A histidine, able both to hydrogen-bond and to stack against other rings, sat on a helical face of the target, a bacterial poly(A) polymerase (possibly a single domain of it). Around it lay a proline, several hydrophobic side chains, two aspartates and a lysine. All structures and binding outcomes described here were computed, not measured.

Target sequence: MMRVKINLDTMTDINDFVKIMAGYDGNVYLTDKDRAFVVSAKSMLGAIYSMEWGEVWCESDKDIYHLIAPFVAQE

Starting nanobody: EVQLVESGGGVVQPGGSLRLSCVASRILLSLYIIAWYRQTPGNQRDWLATIKGGGKTFYADSVKGRFTVSRDNAKNTVYLQMNSLRPEDTALYYCRDLRNNYWGQGTLVTVSS

Predicted complex (target, then binder):
């Protein structure tokens, strides 16, 4: 189980992220802080909508940090 | 069809250095996200480092400070500089285009006394 805060700040980030997720054979989701909104991380439209949530997390059953490292939010 | 070709592997003593190259056809590596992985027999491929189109780099904790990924746009090549090599670094090393999920054939690095 992995839940990691990410930044998808530009349409380039969105496009890169969704293309990477499309190549992953597993379930991955984007959620807001409280999981009031949940979309597939493989959905271009869903990923675009996540830009309006303010803060976004990527959730997966497996550790896929190696795929999303370029998007991980710095604290 | 994108083709990625790794080179630069070889045999090196512990503490030594090697620089691996990843050369691509049909894509400009400067525009893509390229990652390095390694694999030992019987194990999954381990992620090492990633370089983004703009040049920003990301590293696995296990190799921070020893490995550096870089890019030479004129040669359409991504490099992995490996320093302070240890026997545990012996593996087949691969580059990967993360966006399109293409892998190279691998280049073998052997670190032995």
């Amino acid at each position: 189980m992995m839940r990691v805060k990410i930044n998808l700040d530009t349409m380039t980030d969105i496009n890169d992220f969704v293309k990477i997720m499309a190549g992953y054979d597993g379930n991955v989701y984007l959620t807001d802080k409280d999981r009031a909104f949940v979309v597939s991380a493989k959905s271009m439209l869903g990923a675009i909508y996540s830009m309006e949530w303010g803060e976004v997390w990527c959730e997966s059953d497996k550790d896929i940090y190696h795929l999303i490292a370029p998007f991980v939010a710095q604290e | 069809e994108v083709q990625l070709v790794e080179s630069g592997g070889g045999v090196v003593q512990p503490g030594g250095s090697l620089r691996l190259s990843c050369v691509a056809s049909r894509i400009l590596l400067s525009l893509y996200i390229i990652a390095w992985y390694r694999q030992t027999p019987g194990n999954q491929r381990d992620w090492l480092a990633t370089i983004k189109g703009g040049g920003k780099t990301f590293y696995a904790d296990s190799v921070k400070g020893r490995f550096t990924v870089s890019r030479d746009n004129a040669k359409n090549t991504v490099y992995l500089q490996m320093n302070s090599l240890r026997p545990e670094d012996t593996a087949l090393y691969y580059c990967r285009d993360l966006r399109n999920n293409y892998w190279g054939q691998g280049t073998l690095v052997t670190v032995s006394s």

Numbering ran sequentially along each chain, not by an antibody scheme. In the starting model, the nanobody's framework residue Tyr37 hydrogen-bonded to that histidine, His66, while its Trp47 rested against target Tyr65, His66 and Ala69. The three CDR loops supplied the other contacts. Each variant was made from, and compared with, the working design, meaning the best so far. Substitutions always refer to the nanobody.

Phe58Tyr added a hydroxyl to a CDR2 ring that lay against target Ala69 and Pro70. The variant was predicted to bind worse and was set aside. Tyrosine kept both contacts and added a hydrogen bond to the Pro70 backbone, so the contacts did not explain the decline.

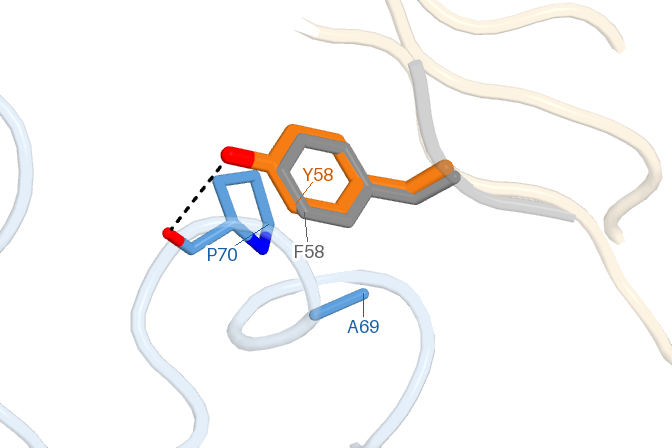
Phe58Tyr beside target Ala69 and Pro70, with the old side chain in gray, the new one in orange and target residues in blue. Dashes in these pictures mark polar contacts in a single prediction; the description keeps to bonds found in a majority of the models.

Arg96Gln removed the charge from a CDR3 residue that only grazed target His66 and Leu67. The modelled interface deteriorated. Glutamine made no lasting contact, and although the nanobody's Lys52 and Leu98 gained contacts around target Pro70, its Tyr37 lost the hydrogen bond to His66. Arginine may have helped to hold that arrangement together.

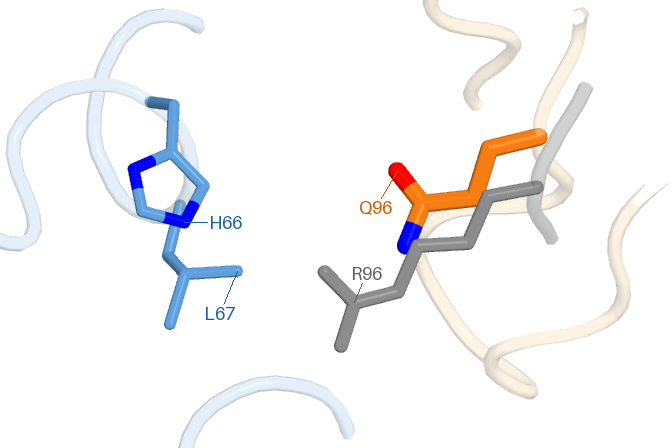
Arg96Gln near target His66 and Leu67.

Thr50Ser took a methyl group from a CDR2 residue in faint contact with target His66 and Pro70. This variant was inferior by the score. Serine brushed only Pro70, while the nanobody's Ile33 reached target Pro70 and Phe71 and its Lys52 hydrogen-bonded to the Pro70 backbone. Those gains evidently did not compensate, perhaps because the methyl had filled useful space.

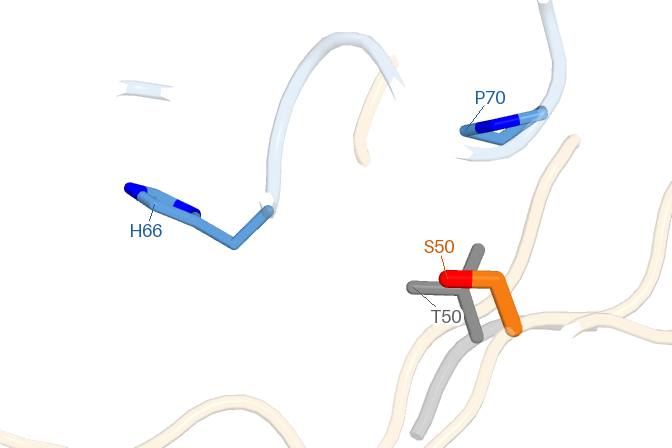
Thr50Ser near target His66 and Pro70.

Thr50Asn+Phe58Leu+Asn100Asp+Asn101Arg altered two loops. In CDR2, Thr50 had skimmed target His66 and Pro70, and Phe58 had covered Ala69 and Pro70; in CDR3, Asn100 had no stable partner and Asn101 grazed target Gly23. The combination was expected to be a much weaker binder. It could not be placed reliably on the target. Loss of the ring at 58 was one possible cause among the four changes.

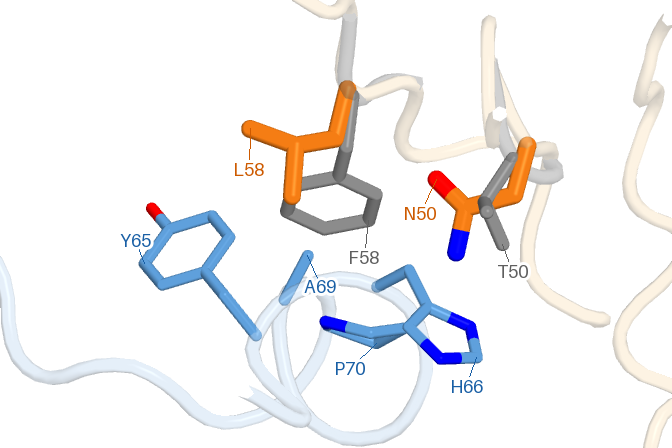
Phe58Leu and Thr50Asn laid onto the earlier pose, with target Tyr65, His66, Ala69 and Pro70.

Arg99Tyr replaced a CDR3 arginine that formed a salt bridge with target Asp16 and also lay against the like-charged Lys19. The substitution was predicted to diminish binding. Tyrosine touched both residues and hydrogen-bonded to target Asn15. It gave up the salt bridge, and the rigid ring may have fitted too poorly to repay that loss.

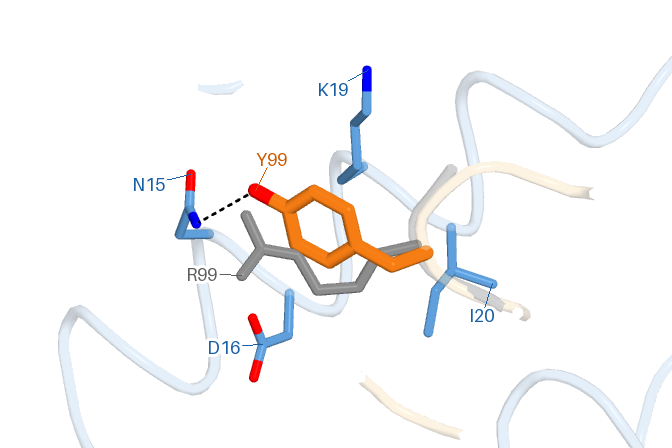
Arg99Tyr among target Asn15, Asp16, Lys19 and Ile20.

Lys52Leu made a hydrophobic residue of the CDR2 lysine that paired with target Asp13 and leaned on Pro70. Predicted binding was far worse, and no dependable binding mode emerged. Leucine could not form the salt bridge, which may have mattered in this design, and its branched shape may also have been unsuitable.

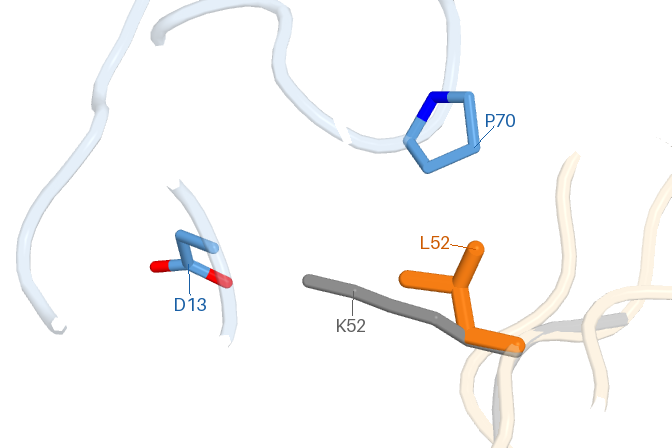
Lys52Leu superimposed on the earlier pose, near target Asp13 and Pro70.

Ile33Tyr enlarged a CDR1 residue that had touched only target Asp16. The modelled interface improved, and this variant became the working design. Tyrosine hydrogen-bonded to Asp16 and spread across target Ile20, Pro70 and Phe71, linking the two helical stretches of the site. A hydrophobic ring with a polar tip probably suited this nonpolar patch bordered by an acid. The nanobody's Asn101 also settled against target Gly23, while its Lys52 let go of Asp13 and Pro70, so that salt bridge appeared dispensable once Tyr33 was present.

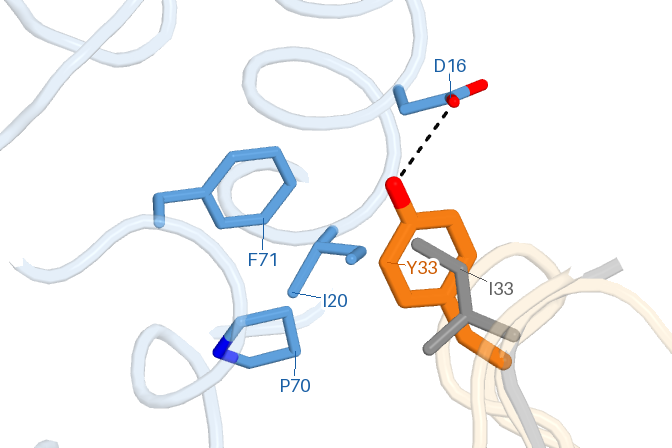
Ile33Tyr with target Asp16, Ile20, Pro70 and Phe71.

Phe58Gln exchanged the ring over target Ala69 and Pro70 for a flexible amide. The variant was greatly inferior by the score, and its position on the target was uncertain. Aromatic faces stack well on proline, and glutamine presumably could not replace that flat, nonpolar cover.

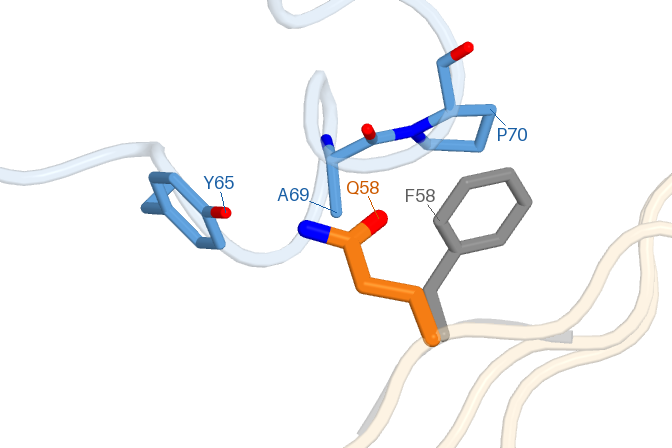
Phe58Gln overlaid on the earlier pose, with target Tyr65, Ala69 and Pro70.

Tyr33Leu+Phe58Asp+Arg96Met+Leu98Ile touched all three loops. Tyr33 had spanned target Asp16, Ile20, Pro70 and Phe71, Phe58 had covered Ala69 and Pro70, Arg96 had brushed His66 and Leu67, and Leu98 had rested on Ile20. The set was predicted to diminish binding sharply. No credible complex was obtained. Removing both rings around target Pro70 was a plausible cause, although the individual effects could not be separated.

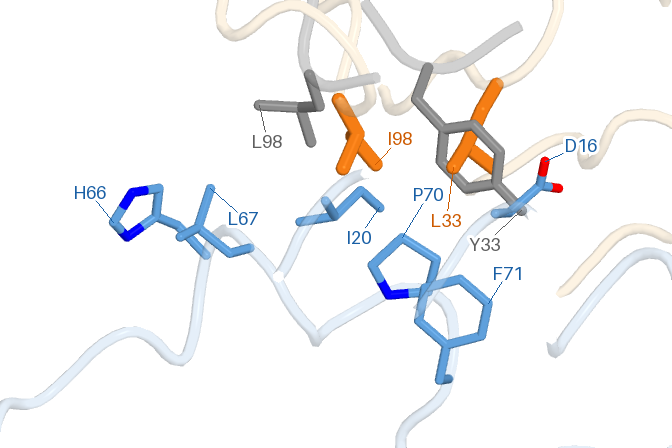
Tyr33Leu and Leu98Ile with target Asp16, Ile20, His66, Leu67, Pro70 and Phe71.

Arg99Leu returned to the CDR3 arginine, which now touched target Asp16 and Ile20, still salt-bridged to the former and still close to Lys19. This variant was expected to be a stronger binder and was carried forward. Leucine nestled against Asp16, Ile20 and Lys19 with no charge repulsion. Tyrosine had also removed the charge without benefit, albeit before Tyr33 was present, so the fit of a compact aliphatic side chain probably contributed.

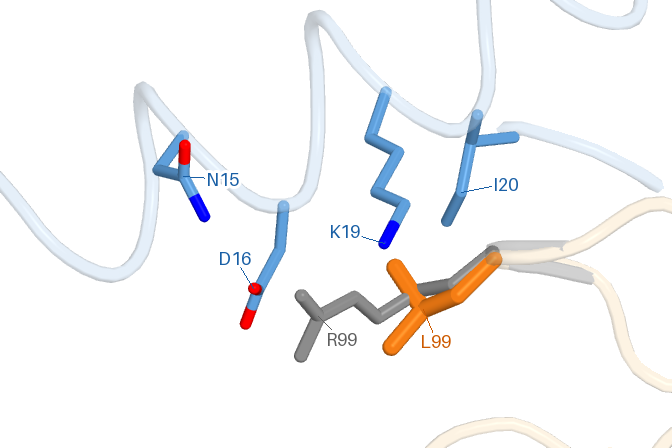
Arg99Leu among target Asn15, Asp16, Lys19 and Ile20.

Phe58Gly+Leu98Phe+Leu99Phe+Asn101Tyr stripped one ring from CDR2 and put three into CDR3. Phe58 had lain over target Ala69 and Pro70, Leu98 against Ile20, and Leu99 against Asp16, Lys19 and Ile20, while Asn101 had hydrogen-bonded to the Gly23 backbone. The modelled interface deteriorated severely, leaving no trustworthy orientation. An uncovered proline, a crowded CDR3 or both could have been responsible.

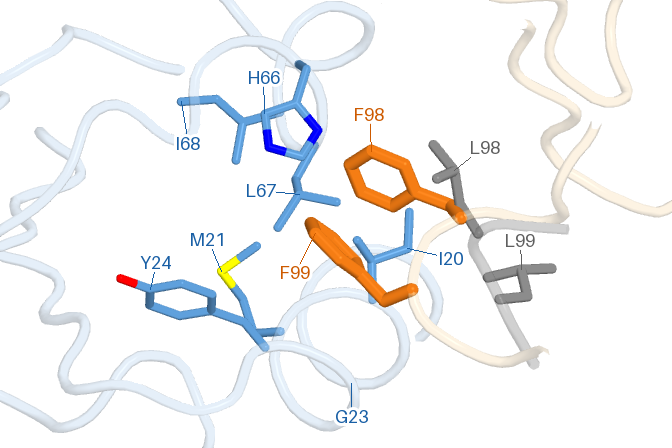
Leu98Phe and Leu99Phe laid onto the earlier pose, near target Ile20, Gly23, His66 and Leu67.

Tyr32Arg+Ile34Val+Phe58Tyr+Asn100Asp changed two CDR1 residues with no steady partners, the ring over target Ala69 and Pro70, and a CDR3 asparagine that grazed target Lys19. Together they were predicted to boost binding, and all four entered the working design. Asp100 formed a salt bridge with Lys19, Tyr58 kept the ring's contacts, and Arg32 and Val34 stayed clear of the target. The nanobody's Asn101 lost its hydrogen bond to target Gly23. The new charge pair was the likeliest source of the gain, but it was not tested alone.

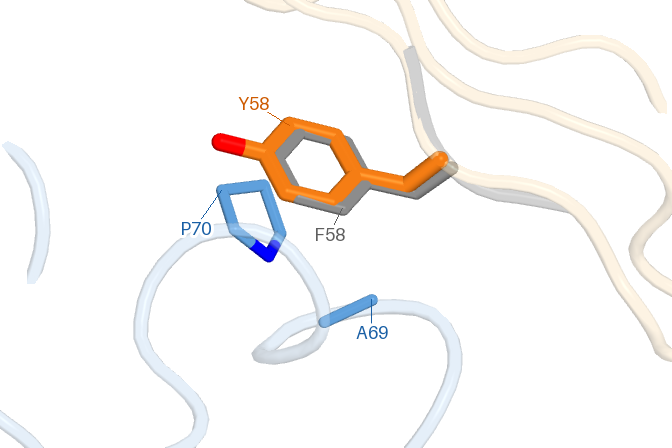
Phe58Tyr, one of the four substitutions, against target Ala69 and Pro70.

Tyr33Ile+Gly53Ala+Gly54Asn+Lys56Glu reverted the tyrosine that reached target Asp16, Ile20, Pro70 and Phe71, and changed three CDR2 residues with no lasting target contact. The result was inferior by the score and was not kept. Ile33 touched only Asp16. The nanobody's Lys52 regained target Asp13 and Pro70, and its Arg32 came near the like-charged target Lys19. The shrunken contact at 33 was consistent with the value of tyrosine there, though the CDR2 changes may have shared the blame.

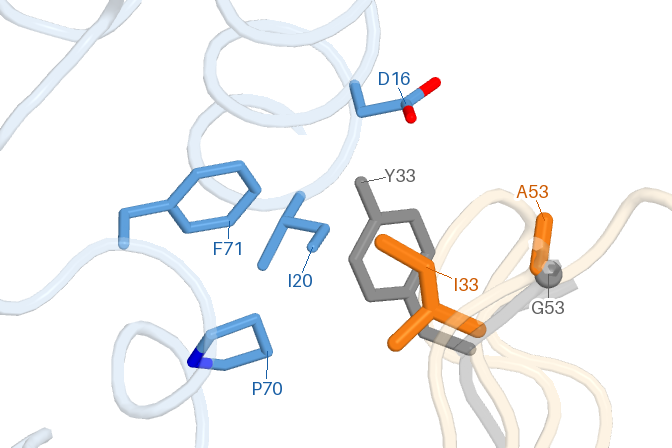
Tyr33Ile and Gly53Ala with target Asp16, Ile20, Pro70 and Phe71.

Leu98His put a polar ring in place of the CDR3 leucine resting on target Ile20. A much weaker binder was expected from this change. Histidine touched Ile20 and also target Leu67, but the nanobody's Tyr37 lost its hydrogen bond to target His66, as it had with Arg96Gln. The imidazole was probably a poor match for two aliphatic neighbours and may have disturbed the nearby framework contact.

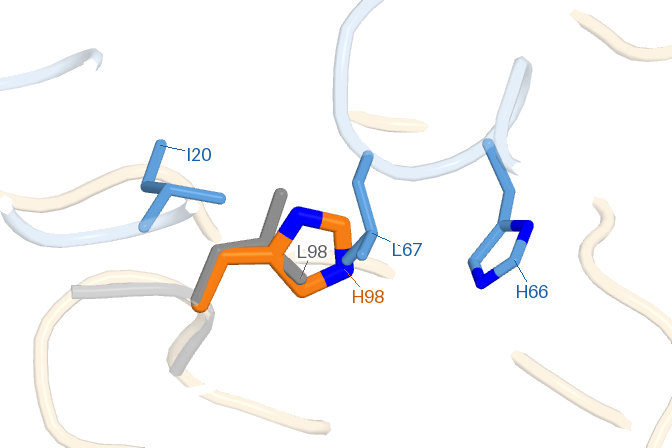
Leu98His beside target Ile20, His66 and Leu67.

Tyr58Phe removed the hydroxyl from the CDR2 ring lying over target Ala69 and Pro70. Predicted binding was essentially unchanged, and the working design kept its tyrosine. Phenylalanine made the same contacts. The hydroxyl therefore seemed to add little, and the earlier four-substitution gain probably came from the other changes.

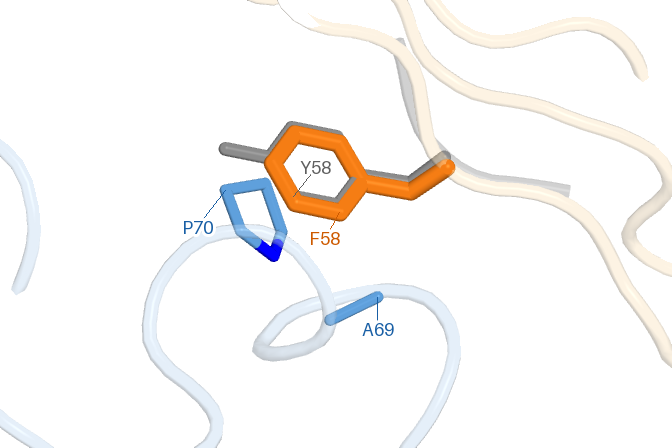
Tyr58Phe over target Ala69 and Pro70.

Tyr58Asn placed a short amide at the same position over target Ala69 and Pro70. The variant was predicted to bind far worse and could not be docked with confidence. Like glutamine, asparagine presumably lacked the broad nonpolar face that this surface favored.

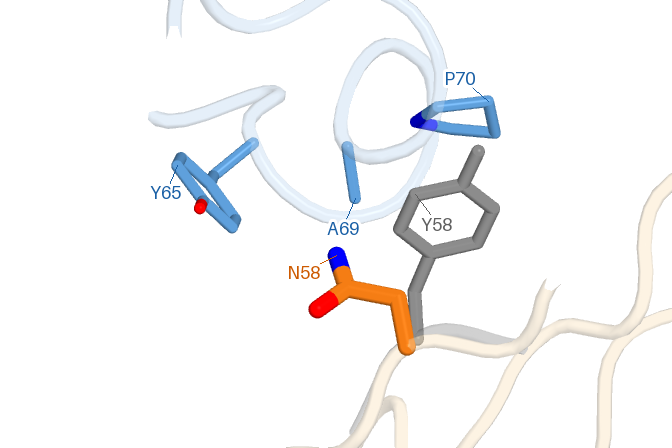
Tyr58Asn superimposed on the earlier pose, with target Tyr65, Ala69 and Pro70.

Tyr58Lys+Arg96Ser+Leu99Gln+Asp100Asn replaced the ring over target Ala69 and Pro70, the arginine skimming His66 and Leu67, the leucine against Asp16, Lys19 and Ile20, and the aspartate paired with Lys19. This variant was far inferior by the score. Its placement on the target was unresolved. Aromatic cover, aliphatic contact and a salt bridge had been removed together, so no single loss could be blamed.

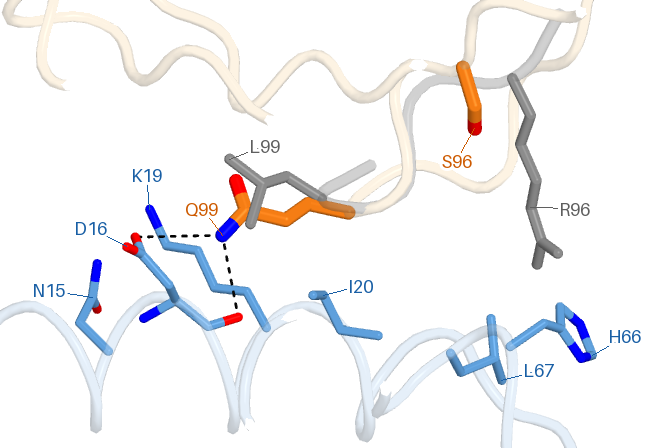
Leu99Gln and Arg96Ser near target Asn15, Asp16, Lys19, Ile20, His66 and Leu67.

The best design overall carried Tyr32Arg+Ile33Tyr+Ile34Val+Phe58Tyr+Arg99Leu+Asn100Asp. It was predicted to bind far better than the starting nanobody, and its interface was modelled with confidence.

Final nanobody: EVQLVESGGGVVQPGGSLRLSCVASRILLSLRYVAWYRQTPGNQRDWLATIKGGGKTYYADSVKGRFTVSRDNAKNTVYLQMNSLRPEDTALYYCRDLLDNYWGQGTLVTVSS

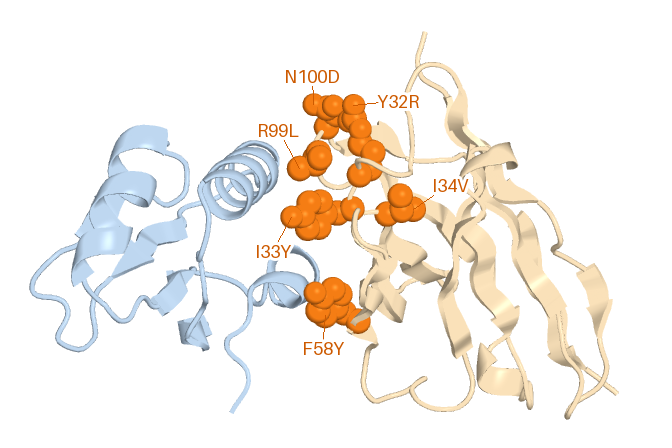
The whole final complex, with the target in pale blue, the nanobody in pale orange and the side chains that differ from the start as orange spheres.

The predictions favored an aromatic side chain on each of two patches around target Pro70. At nanobody position 33, tyrosine covered target Ile20, Pro70 and Phe71 while hydrogen-bonding to Asp16. At 58, phenylalanine or tyrosine covered target Ala69 and Pro70, and every variant without a ring there was predicted to bind far worse. In CDR3, leucines were favored at 98 and 99 against target Ile20, with aspartate at 100 a likely asset opposite target Lys19. Framework Tyr37 and Trp47, never substituted, held the region around target His66.

The changes to avoid, by these predictions, were amides at nanobody position 58, histidine at 98 and anything that cost Tyr37 its hydrogen bond to target His66. Tyrosine at 99 and the single substitutions at Thr50, Lys52 and Arg96 were also disfavored, although only in the starting background. Extra contacts did not by themselves improve predicted binding. The favored designs laid nonpolar side chains over the target's hydrophobic centre and offered matching polar groups to Asp16, Lys19 and His66 at its edges.